# Designing a nanobody against a bacterial acyl carrier protein

The starting design is a 122-residue nanobody modelled against a bacterial acyl carrier protein.

Target: MKNYICEIFAHNVGLSPSEIFENDLTLSEIIAHSDNLHNSIDLMEVFAKTANIIEKEYGVNVRLPAFSLDTPISKVLEVFLLETQKV

Starting nanobody: QVQLVETGGGLVQAGGSLRLSCAASGNIYSVEAMGWYRQAPGKQRELVAAIDDDGNIKYADSVQGRFTISRDNAKNAVYLQMNSLTPEDTAVYFCNALIYTIDGPGGGYIYWGQGTQVTVSS

In silico complex, binder last:
Amino acid sequence: MKNYICEIFAHNVGLSPSEIFENDLTLSEIIAHSDNLHNSIDLMEVFAKTANIIEKEYGVNVRLPAFSLDTPISKVLEVFLLETQKV
Amino acid sequence: QVQLVETGGGLVQAGGSLRLSCAASGNIYSVEAMGWYRQAPGKQRELVAAIDDDGNIKYADSVQGRFTISRDNAKNAVYLQMNSLTPEDTAVYFCNALIYTIDGPGGGYIYWGQGTQVTVSS
């Protein structure tokens, strides 16, 4: 579950899971490394896309909390993982 | 503490119009971007419209020409004027924003509203 959520997020930002997971990049660092994210609108859209995939694959409702741009990816993944467990 | 509050939803007949408002309140330094998403029952969230502080605007293809996004920087608010509504526009509409707070560290925060229901009857 956690590794799959990591793969989904990495796909949506255009980076490999190893690039973001092994270094525990923050959201701001992910923006800086991604060629796919050009502005704040693109970043906000990634969260919606990730939530959509999780809801479809696991049959759950994902509520998106506030995220700091300084949040490391491990904390972001914990939020999504907790949402999958609230069924 | 920042909160996003959506208003302006409701029931409207097909061909009608609605204007959604989303206001950010709290200890706000700047609002970098605001946008609207919608989700109908059993469907995925989709971007409807977004606007940033550099003048970039993005619309979903399905609403292009019918919906207009605008912002009021003095009120930290975004508006969505929805014209020529059809039953396919029925959904919960959520606003979101990237906001920097006055007392916060250097990073911004992405916030999401609770959503407002729009229902378009035939």

Numbering runs sequentially along each chain, not by an antibody scheme. Nothing is measured in the laboratory: all structures and outcomes are computed predictions.

The nanobody's CDR3 lies along a target loop, where binder G108 and I110 form backbone hydrogen bonds with target L69 and F67. The I110 side chain nestles among target L43, M44, F47 and L69. CDR2 covers target I41, while binder K58 and framework R45 form salt bridges with target E45 and E55, respectively. Each candidate is made from, and compared with, the best design so far, called the incumbent.

1. G106S/G107N: predicted binding holds steady versus the incumbent. In CDR3, S106 now brushes target D70, while N107 gives up the glycine's faint contact with it. One marginal contact replaces another, and the starting design stays.

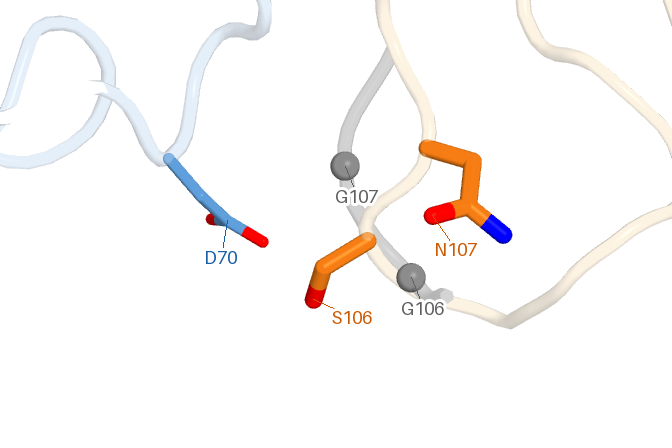
G106S/G107N beside target D70, with old side chains in gray, new ones in orange and target residues in blue. Here and below, any dashes link polar atoms that lie close in one sampled model; the text goes by what most predictions agree on, which may be fewer bonds.

2. With N96S/P105S, predicted binding stays put. The shorter S96 only grazes target M44, which the asparagine lay against, and position 105 remains marginal to target D70. Binder I110 also loses M44, but new framework contacts with target E45, F47 and A48 may compensate. Neither edit is kept.

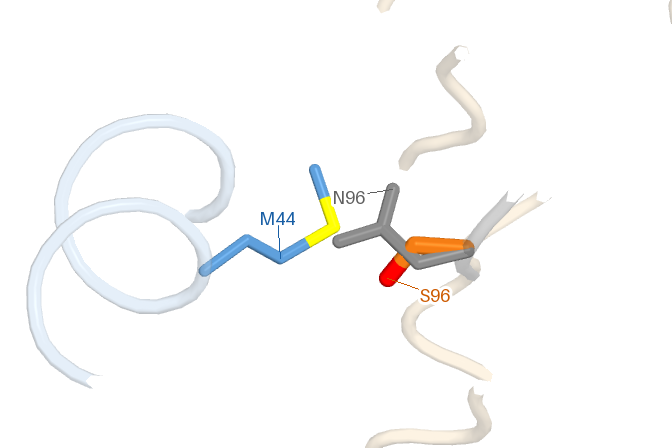
N96S beside target M44.

3. Binding, given N56D/Y111F, is predicted to stay level. Position 56 in CDR2 still only skims target I41. F111 rests on target A66 as the tyrosine did, suggesting that the hydroxyl adds little there. The incumbent stands.

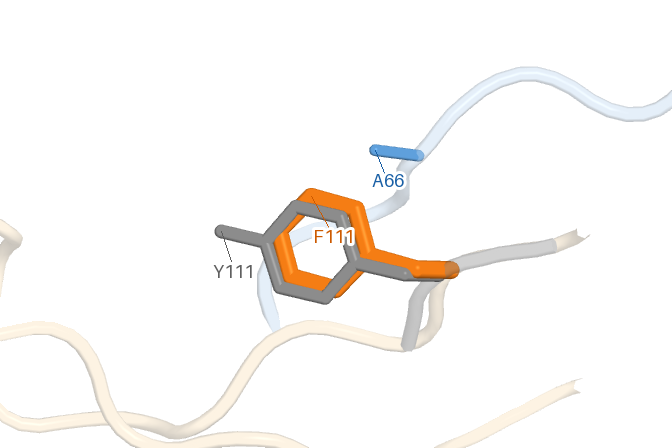
Y111F beside target A66.

4. For E32L/G108K/I110T/Y111I, predicted binding is lower. The candidate has no reliable modelled pose, so its contacts cannot be read. Both residues that hydrogen-bond to the target loop's backbone are replaced, and threonine may fill the hydrophobic pocket poorly, but no single cause can be assigned. The edits are dropped.

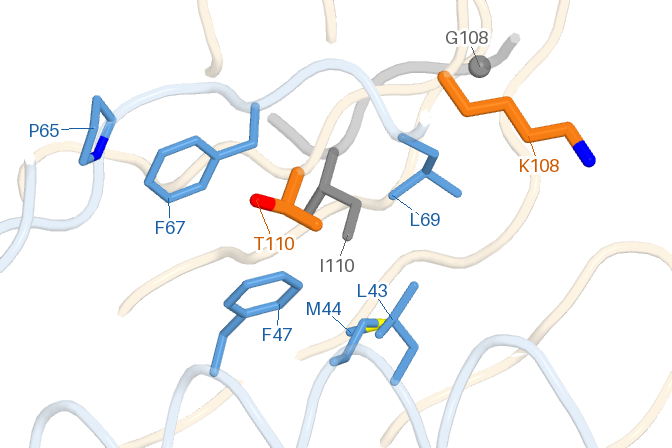
I110T and G108K with target L43, M44, F47, P65, F67 and L69.

5. G107I/Y109V: predicted binding improves over the incumbent. Where glycine hardly reached target D70, I107 lies against both L69 and D70. V109 keeps target S68 but releases F67, and framework L47 gains target E45. Fuller coverage of the loop plausibly helps, though the two edits are not separated. This candidate becomes the incumbent.

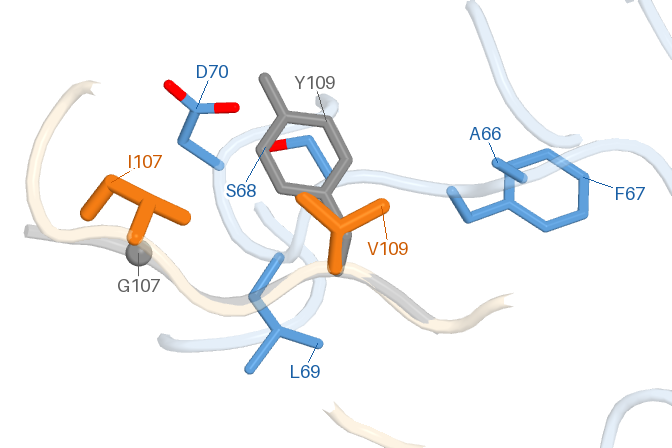
Y109V and G107I along target residues A66 to D70.

6. What happens to predicted binding with E32D/G106D/I107T/V109Y is that it goes down. T107 adds hydrogen bonds to target D70, Y109 regains target F67, and D32 keeps a hydrogen bond to target S40, so the contacts do not explain the decline. Exposed hydrogen bonds may gain little over those with water, and D106, though it makes no lasting contact, brings negative charge toward an acidic site. The incumbent stays.

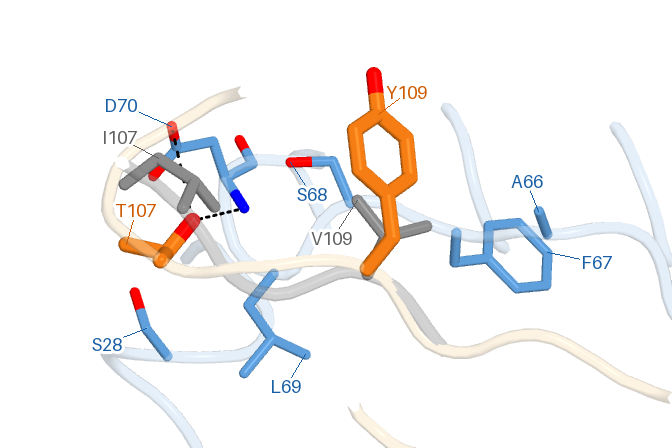
I107T and V109Y with target S28 and A66 to D70.

7. Modelled binding, given A50G/I110M, drops. Without its methyl group, position 50 in CDR2 nearly loses target I41. M110 remains in the pocket but trades target L69 for F67. Thinner hydrophobic cover and a more flexible side chain could each contribute, and both edits are discarded.

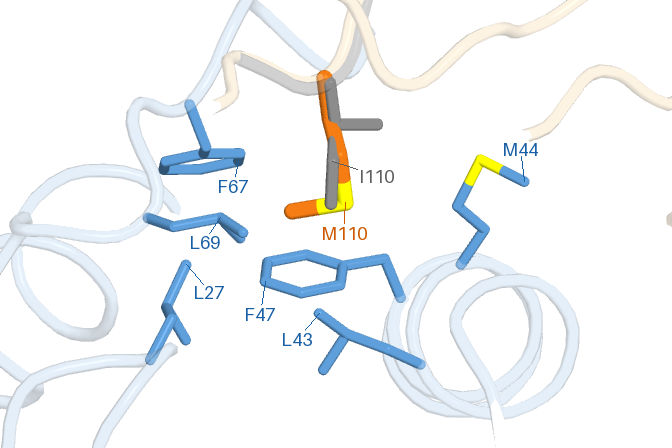
I110M among target L27, L43, M44, F47, F67 and L69.

8. For K58E/I110F, predicted binding is much lower. F110 preserves the isoleucine's contacts, whereas E58 loses the salt bridge to target E45 and sits near the like charge of target D42. Repulsion is the likelier explanation, although the phenylalanine is not tested alone. Neither edit carries forward.

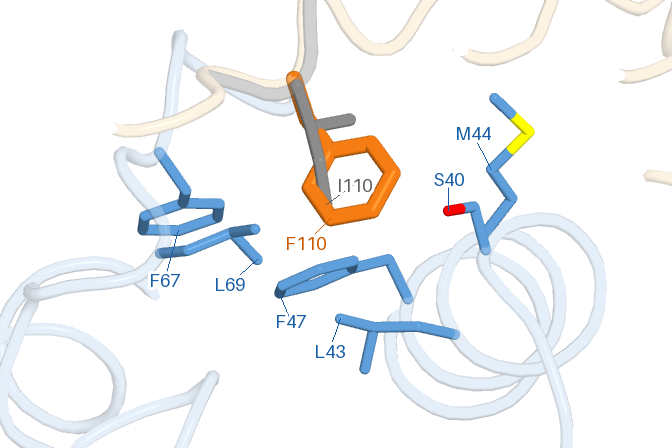
I110F among target S40, L43, M44, F47, F67 and L69.

9. N96P/I102R/G104R: predicted binding improves, making this the incumbent. R104 forms a salt bridge with target D70 where glycine had no stable contact. P96 keeps target M44, and R102 stays clear of the interface. Binder Y37 gains a hydrogen bond to target E45, while the K58 salt bridge and the E32 hydrogen bond lapse. Favorable charge and a stiffer CDR3 base may both help.

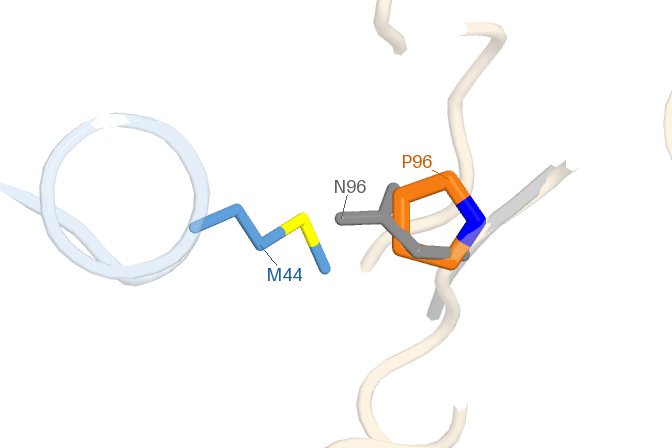
N96P beside target M44.

10. With D52N/P96A, predicted binding goes down sharply. N52 meets target I41 as the aspartate did, but A96 scarcely reaches target M44, and target E45 exchanges its Y37 hydrogen bond for the K58 salt bridge. Serine at 96 loosened the M44 contact without cost in candidate 2, so these contacts do not fully explain the drop. The incumbent holds.

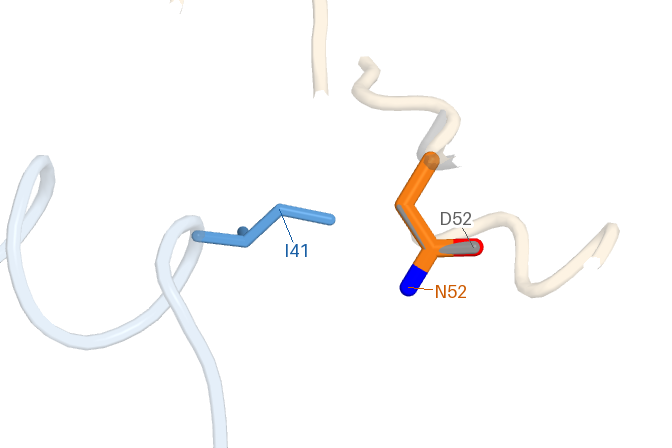
D52N beside target I41.

11. Predicted binding, given A97F/L98I/I110N, drops steeply. N110 keeps the backbone hydrogen bond to target F67 but loses all of the isoleucine's pocket contacts. I98 shifts from target L69 to M44, and F97 finds no steady partner. A polar amide probably suits this hydrophobic pocket badly, and the candidate is set aside.

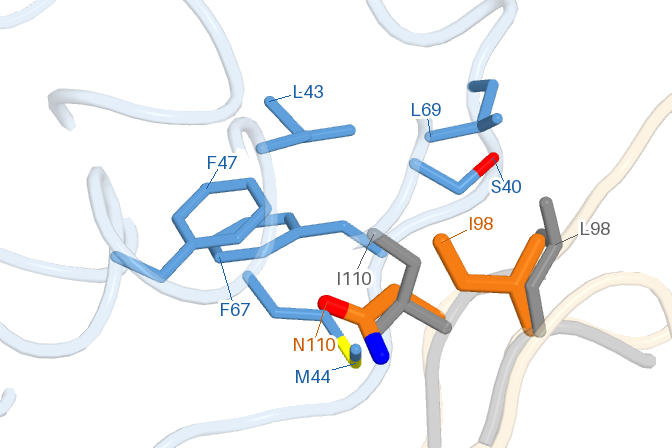
I110N and L98I among target S40, L43, M44, F47, F67 and L69.

12. For E32D/R104G/I107G/V109Y, expected binding is far lower. The two glycines surrender the salt bridge and packing at target D70, and binder I110 loses target M44 and L69. D32 bonds to target S40 and Y109 recovers target F67, but these apparently cannot offset a looser hold on the loop. The incumbent remains.

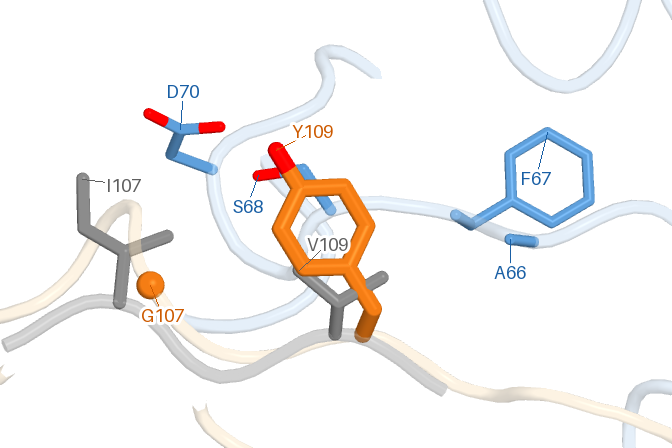
V109Y and I107G with target A66, F67, S68 and D70.

13. V31I/D52T/T101E: predicted binding holds steady. T52 takes over the aspartate's contact with target I41, and positions 31 and 101 remain off the interface. Binder I110 slips from target M44 at no evident cost. The edits are not retained.

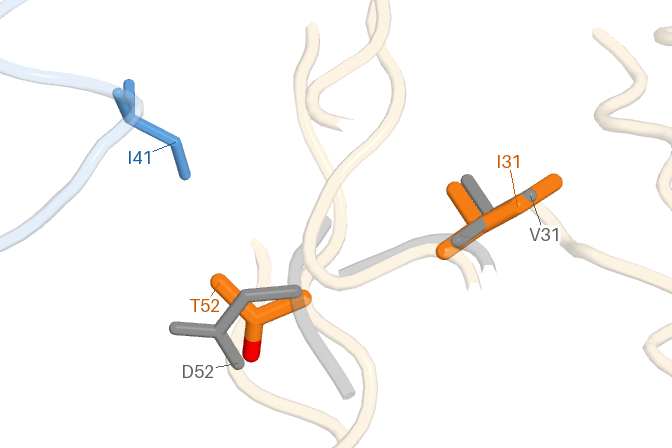
D52T and V31I, with target I41.

14. With V31I/E32D/D52T/I110Y, predicted binding goes up. Y110 keeps the isoleucine's contacts, extends to target S40 and hydrogen-bonds to its backbone. Binder D32 and A33 also bond to S40, T52 adds target N39, and the K58 salt bridge returns; I31 makes no lasting contact. Since V31I/D52T brought no gain in candidate 13, the network around S40 is the likely source. This candidate becomes the incumbent.

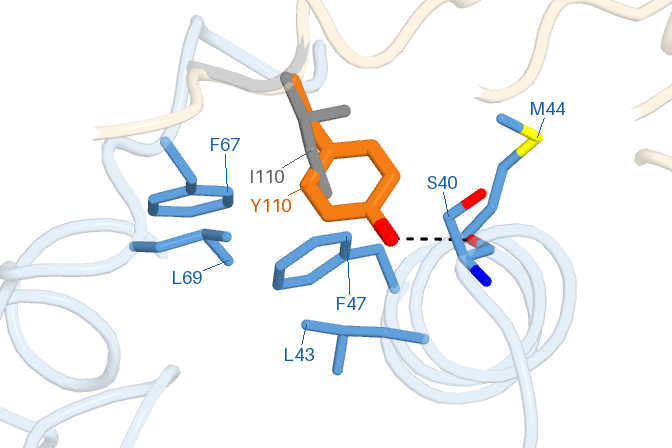
I110Y among target S40, L43, M44, F47, F67 and L69.

15. Modelled binding, given A33D/P96Y/I107E/G108A, falls greatly. D33 bonds to target S40, but the alanine's backbone bond, the D32 bond and Y110's packing there all disappear. E107 bonds to target S68 yet sits near the like charge of D70. Y96 keeps target M44, and A108 adds packing on target L69. Repulsion and a disturbed S40 network probably outweigh the additions, and the edits are dropped.

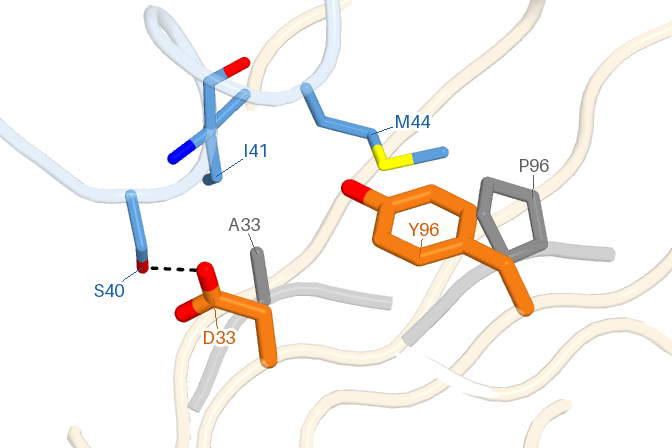
A33D and P96Y with target S40, I41 and M44.

16. For P96N/V109I/Y110I, predicted binding is lower. N96 and I109 keep their predecessors' contacts with target M44 and S68. I110 still occupies the pocket but cannot reach target S40, and binder A33 loses S40 too. This supports a role for the tyrosine, though losing the proline may also matter. The incumbent stays.

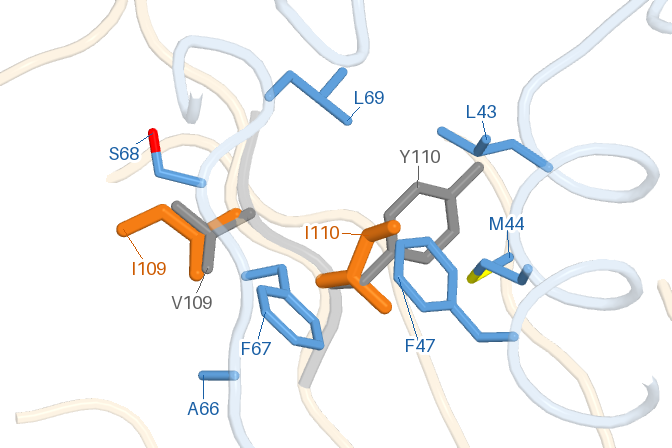
Y110I and V109I with target L43, M44, F47 and A66 to L69.

The best design is candidate 14, which carries V31I/E32D/D52T/N96P/I102R/G104R/G107I/Y109V/I110Y. Its modelled interface is confident, and it is predicted to bind far better than the starting design.

Final nanobody: QVQLVETGGGLVQAGGSLRLSCAASGNIYSIDAMGWYRQAPGKQRELVAAITDDGNIKYADSVQGRFTISRDNAKNAVYLQMNSLTPEDTAVYFCPALIYTRDRPGIGVYYWGQGTQVTVSS

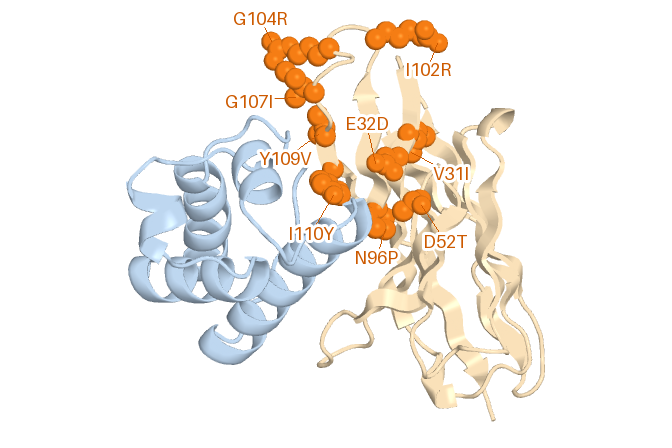
The final complex, with the target in pale blue, the binder in pale orange and side chains that differ from the start as orange spheres.

Against this target, the predictions favor a large, mostly hydrophobic side chain at binder position 110, filling the pocket of target L43, M44, F47 and L69. Tyrosine appears best suited because it also bonds to target S40, alongside binder D32 and A33. The target loop calls for backbone pairing from binder 108 and 110, with isoleucine at 107 and valine at 109 beside it. The best design also covers target I41 with A50 and T52, and target M44 with P96 and framework Y37 and W112.

Around this core, the predictions favor basic residues facing the target's acids: binder R45 at E55 and K58 at E45. Arginine at 104 may help near target D70, although its salt bridge is not among the final design's contacts. They disfavor acidic residues at binder 58 or 107, small polar residues at 110, and a return to glycine at 104 and 107. Because every candidate combines edits, these single-position preferences remain inferences.